# Mutating a nanobody against a DUF4129 protein

The target is a DUF4129 domain-containing protein from Methanoculleus, possibly just one domain of it.

Target sequence: MEEREIPPVEIGDLPPREAATLLFRALRARLGIPETKTPRNCARIAPDHAAFFERYELIRYAGEVPTEEELQWMKKEARGDEHAA

Starting nanobody, numbered sequentially along the chain: QVQLQESGGGLVQAGGSLRLSCAASGGTFSIEAMGWFRQAPGKEREFVAASHMDDPITYYADSVRGRFTISRDNAKNTVYLEMNSLKPEDTAVYYCAAILYDDETETPYGGYRFWGQGTQVTVSS

This is the structural model for those sequences.
């Protein structure tokens, strides 16, 4: 039901891949996952967020550029905006 | 501090092949992934291919899939890029890049924070 509230992540006008990295770090921190875990590890640890971590894997390693729509979705997931909190 | 050293660039005719190498050295480090980017004159640097060092996971840009092959030699902390069926549009400076396990510095290029000096590949028609 309730996840920990995290302060808003400010990505401003960062380049898309840099913004995605900040959001990945924010989500991992909100979920209490150690900083040593790869995106693939994070997807296994927190399967409710697997789509986020699987997308970030391609951004981090495979040179993919997230779209503006993807960044907005990733922002909501990192903040937990999908919950009435 | 990790240092990346590319080699193998040069001039080749269209349809030809080249093999690039990138060796990592310079102290204690744990490399998560190594990859290749390229930059043609007047263009932005673009992803080419990458490999995880500890897993058999590779990634390729669509423009090179089926023509380029990345491989690794973990004992030497080295990756290779075998480039076949080269085209004039492959002409670029090719940069080796690396992601270290303990380094999450934000970059415009995903997790790739450490870079080689680049090696020129020129494909003549």
């Amino acid at each position: 039901m309730e996840e920990r509230e995290i302060p808003p992540v400010e990505i401003g006008d960062l380049p898309p891949r840099e913004a995605a990295t900040l959001l990945f770090r924010a989500l991992r921190a909100r979920l209490g996952i150690p900083e040593t875990k790869t995106p693939r590890n994070c997807a296994r640890i927190a399967p409710d967020h697997a789509a986020f971590f699987e997308r970030y894997e391609l951004i981090r390693y495979a040179g993919e550029v997230p779209t503006e729509e993807e960044l907005q979705w990733m922002k909501k997931e990192a903040r937990g905006d999908e919950h009435a909190a | 501090q990790v240092q990346l050293q590319e080699s193998g660039g040069g001039l080749v005719q269209a349809g030809g092949s080249l093999r690039l190498s990138c060796a990592a050295s310079g102290g204690t480090f744990s490399i998560e992934a190594m990859g290749w980017f390229r930059q043609a004159p007047g263009k932005e640097r673009e992803f080419v291919a990458a490999s995880h060092m500890d897993d058999p996971i590779t990634y390729y840009a669509d423009s090179v899939r089926g023509r380029f092959t990345i491989s690794r030699d973990n004992a030497k902390n080295t990756v290779y890029l075998e480039m076949n069926s080269l085209k004039p549009e492959d002409t670029a400076v090719y940069y080796c890049a690396a992601i270290l396990y303990d380094d999450e510095t934000e970059t415009p290029y995903g997790g790739y924070r450490f870079w080689g000096q680049g090696t020129q590949v020129t494909v003549s028609s």

All structures and binding effects here come from computer prediction, not laboratory measurement.

## H to F at position 52

How does H to F in the binder's CDR2 change binding?

Prediction: It erodes binding severely. H52 rests against the target's Y61, but with phenylalanine no reliable pose emerges. The larger, nonpolar ring may fit poorly. The starting nanobody remains the parent sequence.

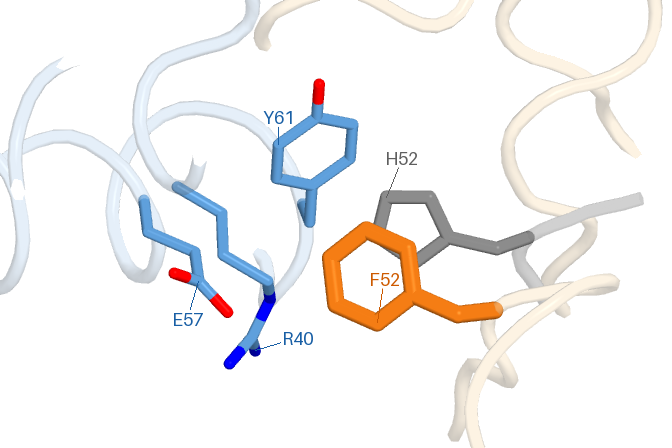
H to F at position 52 near the target's R40, E57 and Y61, with the old side chain gray, the new one orange and target residues blue. Only one of the repeated predictions is pictured each time, with dashes for its possible hydrogen bonds; the text goes by what most predictions agree on, which may be fewer bonds.

## T to Y at position 107

Would T to Y in CDR3 strengthen the binder's grip?

Prediction: Yes, greatly, and this becomes the parent sequence. T107 only grazes the target's R17 and E18, and tyrosine makes no lasting contact, so the benefit is probably indirect. The pose shifts, and the binder's E104 and P108 gain a salt bridge and a backbone hydrogen bond, respectively, with the target's R25.

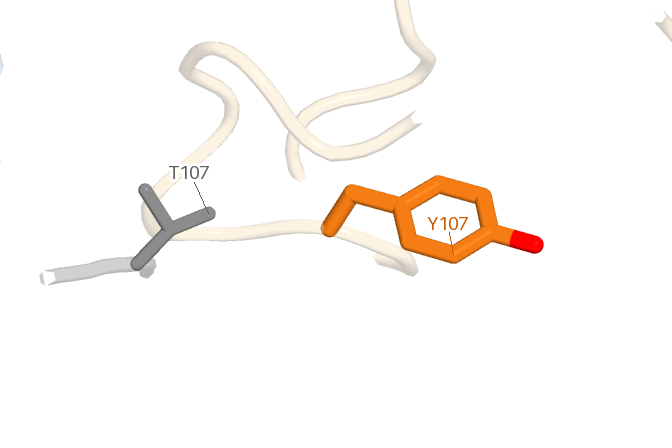
T to Y at position 107, with the old binder overlaid on the new pose.

## Y to R at position 59, I to V at 99, P to L at 108

Are these three mutations good or bad for binding?

Prediction: Very bad, with no dependable pose, so they are dropped. In the parent sequence, Y59 hydrogen-bonds to the target's E57 and lies against L58, Y61 and A62. The binder's I99 meets the target's R60 and Y61, and P108 bonds to R25. Any of the three could be responsible.

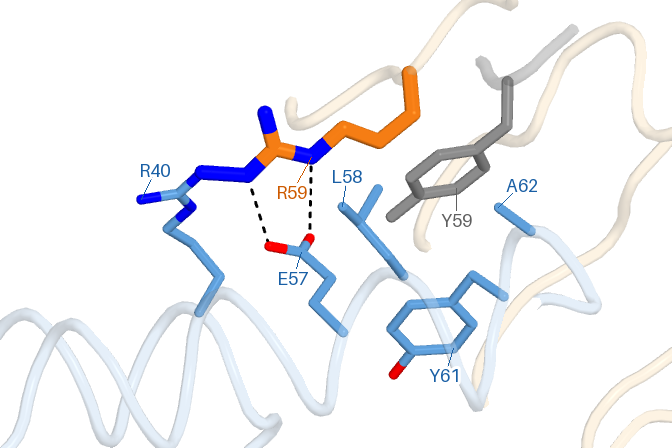
Y to R at position 59, near the target's R40, E57, L58, Y61 and A62.

## H to L at position 52, Y to K at 101, E to M at 106

Is this triple mutant a gain, a loss or neutral for binding?

Prediction: A gain, and all three carry forward. L52 keeps the contact with the target's Y61, while position 101 has no stable contact before or after. Where E106 had none either, methionine's flexible, nonpolar chain settles against the target's R17, E18, Y56, I59 and R60. That could explain the gain, but the pose also shifts and no mutation is tested alone.

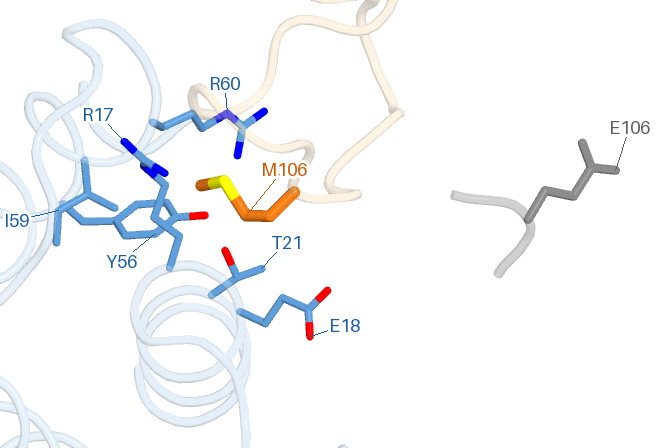
E to M at position 106, old binder overlaid on the new pose, with the target's R17, E18, T21, Y56, I59 and R60.

## L to S at position 52, E to F at 104

Should this pair go into affinity maturation?

Prediction: No, it seems to undermine binding. The small, polar S52 loses hold of the target's Y61. F104 lies against the target's F24, R28 and R60, but gives up glutamate's salt bridges to R25, R28 and R60. Either loss could matter.

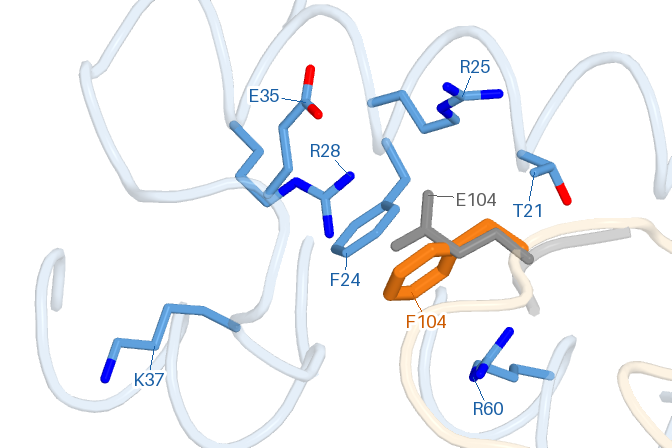
E to F at position 104, near the target's T21, F24, R25, R28, E35 and R60.

## E to D at position 104, G to F at 111

Would this double mutant bind less well than the parent sequence?

Prediction: Yes, far less well. The shorter D104 keeps salt bridges to the target's R25 and R60 but misses R28. F111 touches the target's T21 and R60, yet lacks glycine's backbone hydrogen bond to R60. A bulky side chain may keep the backbones apart.

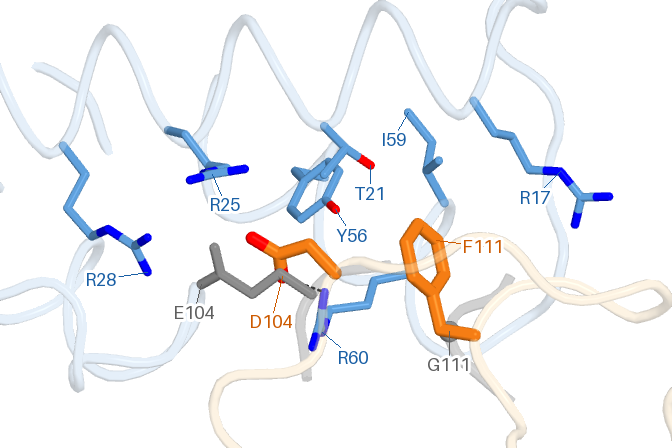
E to D at position 104 and G to F at 111, near the target's T21, R25, R28 and R60.

## Y to R at position 109

What does Y to R in CDR3 do to binding?

Prediction: It erodes binding. Y109 hardly meets the target, whereas arginine reaches the target's L14 and forms a salt bridge with E18. However, the pose shifts, breaking bridges from the binder's D55 and E104 to the target's R44 and R60. The new bridge apparently does not repay that cost.

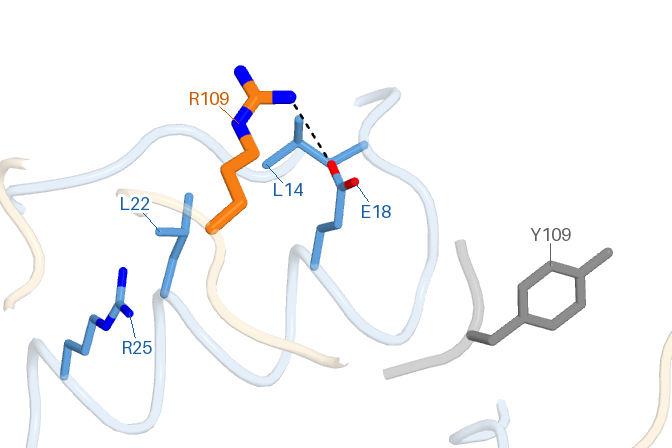
Y to R at position 109, old binder overlaid on the new pose, with the target's L14, E18, L22 and R25.

## D to A at position 103, Y to F at 112

Would these CDR3 mutations tighten the grip?

Prediction: No, they weaken it sharply. D103 only brushes the target's R60, and alanine makes no lasting contact. F112 still lies against the target's Y61 but has no hydroxyl to bond with its backbone. That missing bond is a plausible cause, though not isolated, and the pose shifts too.

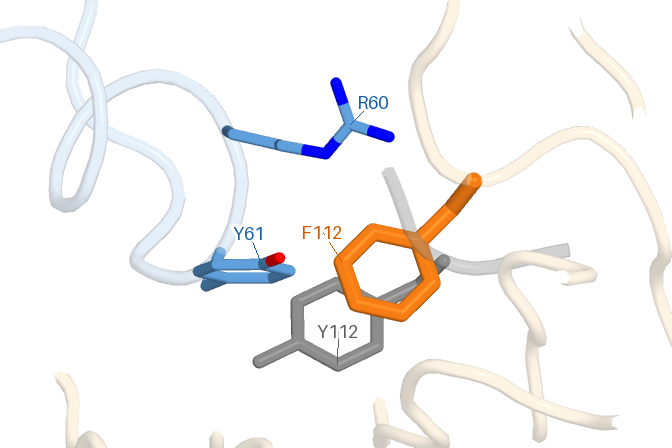
Y to F at position 112, beside the target's R60 and Y61.

## L to F at position 52, Y to W at 59, Y to F at 112

Good or bad for binding: these three aromatic substitutions?

Prediction: Very bad, with no credible pose. All three original residues touch the target's Y61. The design adds bulk at 52 and 59 and removes both hydrogen-bonding tyrosine hydroxyls, so there are several suspects.

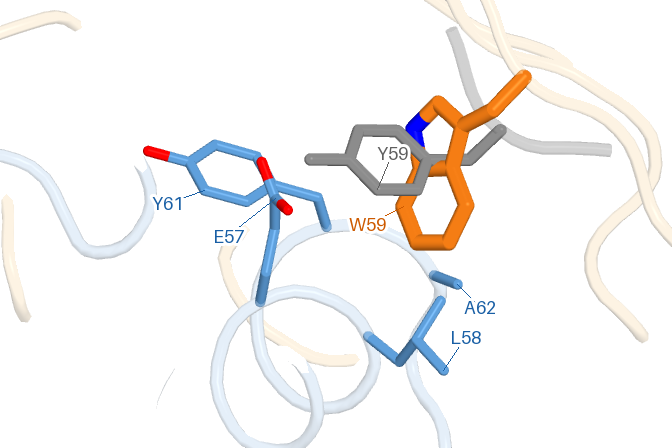
Y to W at position 59, near the target's E57, L58, Y61 and A62.

## I to F at position 99

Does I to F in CDR3 count as a gain, a loss or neutral?

Prediction: A large loss. Phenylalanine contacts the target's R60 and Y61 just as isoleucine does, but the binder's G111 loses its backbone bond to R60. The ring may push that part of the loop out of place.

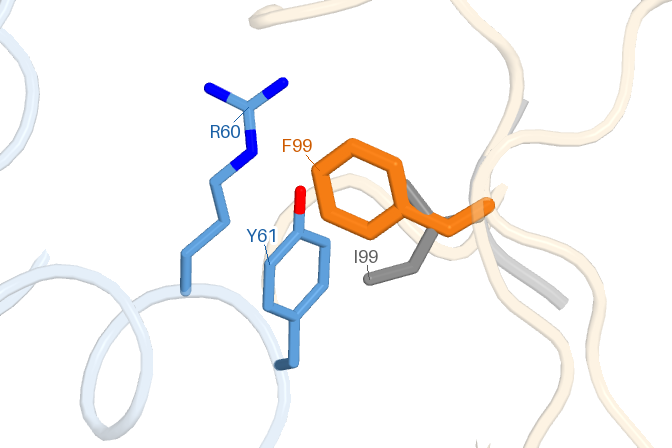
I to F at position 99, beside the target's R60 and Y61.

## L to N at position 52

Does L to N in CDR2 belong in affinity maturation?

Prediction: No, it appears to reduce binding. Leucine sits against the target's Y61, while asparagine only skims R40, E57 and Y61. The two are similar in size, which suggests that nonpolar character matters here. The binder's E104 also loses its bridge to the target's R60.

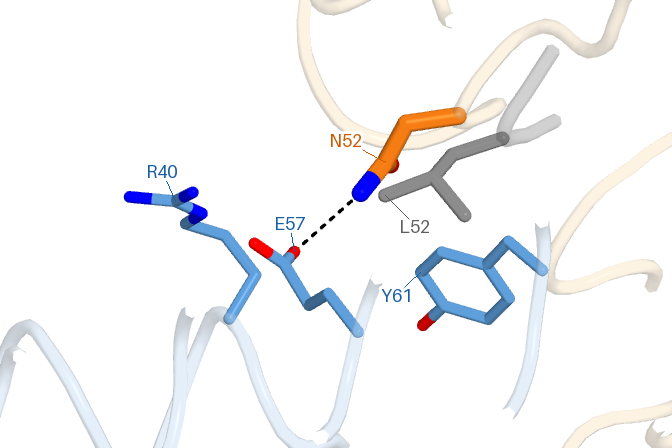
L to N at position 52, near the target's R40, E57 and Y61.

## I to T at position 57, E to W at 104

Would this variant bind less well than the parent sequence?

Prediction: No, it would bind better, and it becomes the new parent sequence. T57 hydrogen-bonds to the target's R40, which isoleucine simply leaned on. W104 trades salt bridges for broad contact with the target's F24, R25, R28, T38, P39 and R60, plus hydrogen bonds to R25 and the E35 backbone. Tryptophan's broad face can stack with arginines, and its ring NH offers a bond phenylalanine cannot. Either mutation, or both, may drive the gain.

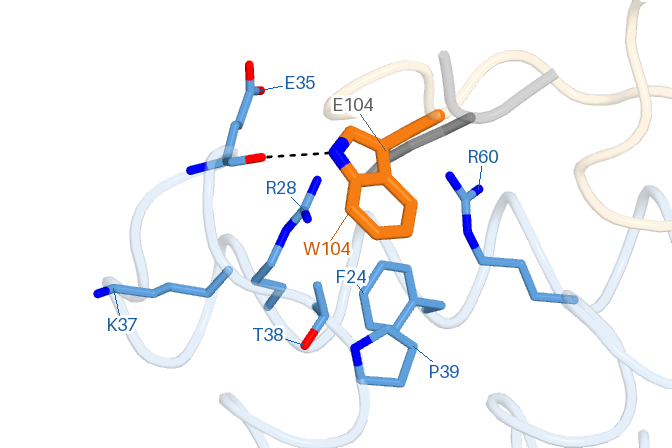
E to W at position 104, among the target's F24, R28, E35, T38, P39 and R60.

## Y to N at position 59

How does Y to N in CDR2 affect binding?

Prediction: It erodes binding heavily. Tyrosine bonds to the target's E57 and covers L58, Y61 and A62. With asparagine the nanobody docks differently, and N59 meets the target's I45 instead. The tyrosine seems to anchor the pose.

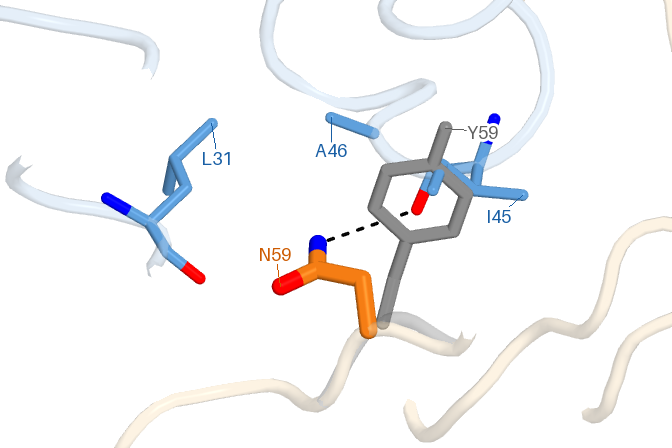
Y to N at position 59, old binder overlaid on the new pose, with the target's L31, I45 and A46.

## T to D at position 57, G to H at 110

Would this pair strengthen the hold on the target?

Prediction: No, it weakens it greatly. D57 replaces a hydrogen bond with salt bridges to the target's R40 and R44, while H110, like glycine, makes only glancing contact. Yet the binder's D103 loses its backbone bond to the target's R60, and W104 leaves F24. CDR3 may need glycine's flexibility, though D57 could also be at fault.

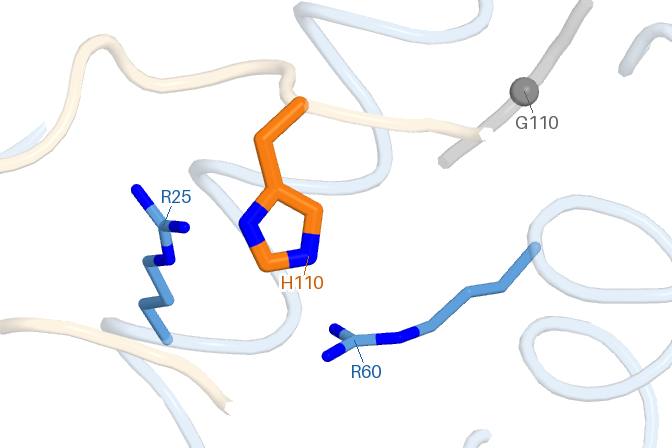
G to H at position 110, old binder overlaid on the new pose, with the target's R25 and R60.

## D to I at position 55, D to Q at 102, P to A at 108

Is this trio good or bad for binding?

Prediction: Very bad. The uncharged I55 forfeits a salt bridge to the target's R40, Q102 loses touch with the target's T36, and A108 lacks proline's backbone bond to the target's R17. Their separate costs are unknown.

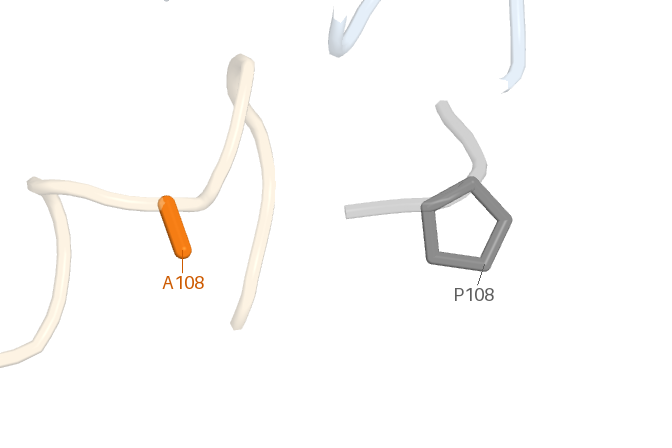
P to A at position 108, with the old binder overlaid on the new pose.

## L to M at position 52, T to S at 105

Gain, loss or neutral: where does this pair fall?

Prediction: Neutral, so the parent sequence stays. Methionine, also nonpolar, preserves leucine's contact with the target's Y61. Serine, like threonine, just grazes the target's T21 and R25. The binder's D55 loses its bridge to the target's R40 without evident cost.

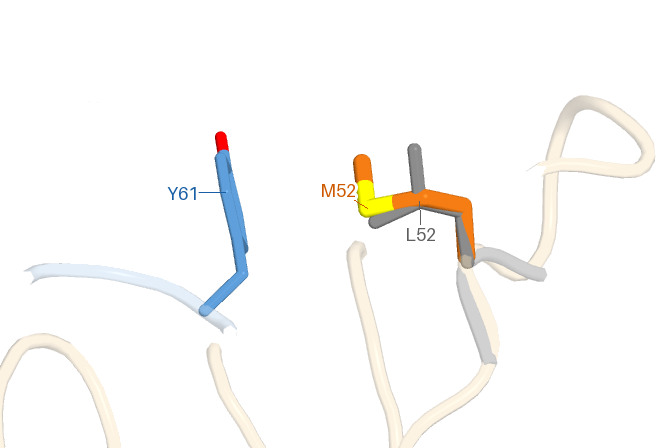
L to M at position 52, beside the target's Y61.

## D to N at position 55, G to A at 110

Should these two mutations enter affinity maturation?

Prediction: No, they seem to undermine binding badly. The neutral N55 cannot keep the salt bridge to the target's R40, and A110 loses glycine's faint contacts. The pose shifts, and the binder's D102, D103 and W104 each lose a contact. Since that bridge just proved dispensable, suspicion leans toward the glycine change.

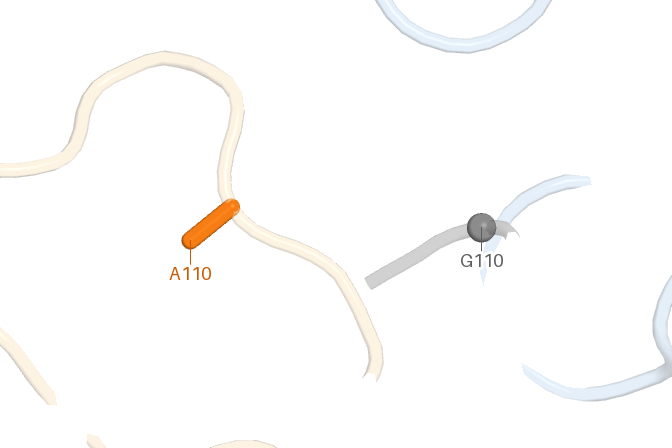
G to A at position 110, with the old binder overlaid on the new pose.

## L to Y at position 52, D to S at 102

Would this design bind less well than the parent sequence?

Prediction: Yes, much less well. Y52 keeps the contact with the target's Y61, reaches T38 and adds hydrogen bonds to R40, E57 and Y61. But the binder's D55 and T57 both lose their bonds to R40, and S102 lets go of the target's T36. The ring may be displacing its neighbors.

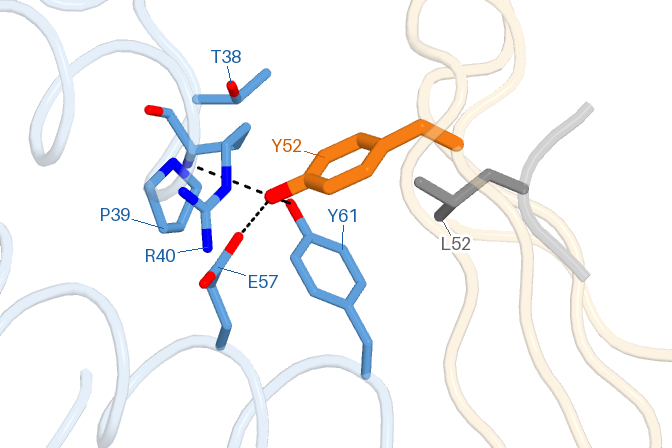
L to Y at position 52, among the target's T38, P39, R40, E57 and Y61.

## A to Y at position 33, D to Q at 55, Y to H at 107

How do these three mutations change binding?

Prediction: They erode it severely, leaving no reliable pose. The small A33 in CDR1 sits against the target's Y61, where tyrosine may not fit. Q55 also removes the charge facing the target's R40, and H107 replaces a previously beneficial tyrosine, so the cause is unresolved.

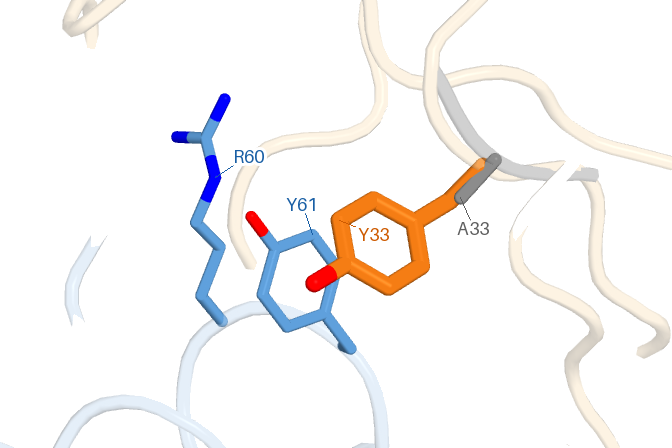
A to Y at position 33, variant overlaid on the earlier pose, with the target's R60 and Y61.

## The best design

The best design carries H to L at position 52, I to T at 57, Y to K at 101, E to W at 104, E to M at 106 and T to Y at 107. It is predicted to bind far better than the start, with a confidently modelled interface.

Final sequence: QVQLQESGGGLVQAGGSLRLSCAASGGTFSIEAMGWFRQAPGKEREFVAASLMDDPTTYYADSVRGRFTISRDNAKNTVYLEMNSLKPEDTAVYYCAAILKDDWTMYPYGGYRFWGQGTQVTVSS

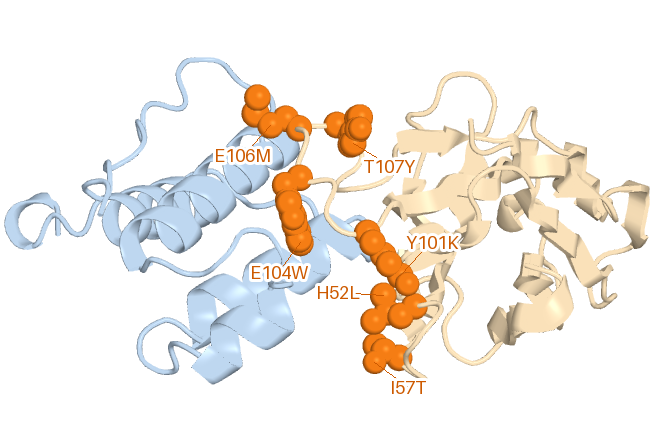
The final complex, with the target pale blue, the binder pale orange and the changed side chains as orange spheres.

## What this target wants

The predictions favor a close fit around the target's R60 and Y61, at the end of a helix. On the binder, that means E32 for a salt bridge, a small A33, an aliphatic I99, leucine or methionine at 52, hydrogen-bonding tyrosines at 59 and 112, and G111 for a backbone bond.

Further out, they favor tryptophan at 104 among the target's arginines, methionine at 106 against its E18 and T21, and threonine at 57 facing its R40, though each arrived with other mutations. The binder's Y107 is the only isolated gain, and it appears to act indirectly.

The predictions argue against phenylalanine, tyrosine or small polar residues at binder position 52, a ring at 99, replacing Y59 and, less certainly, side chains at glycines 110 and 111. They also caution against adding salt bridges or hydrogen bonds at the expense of contacts already in place.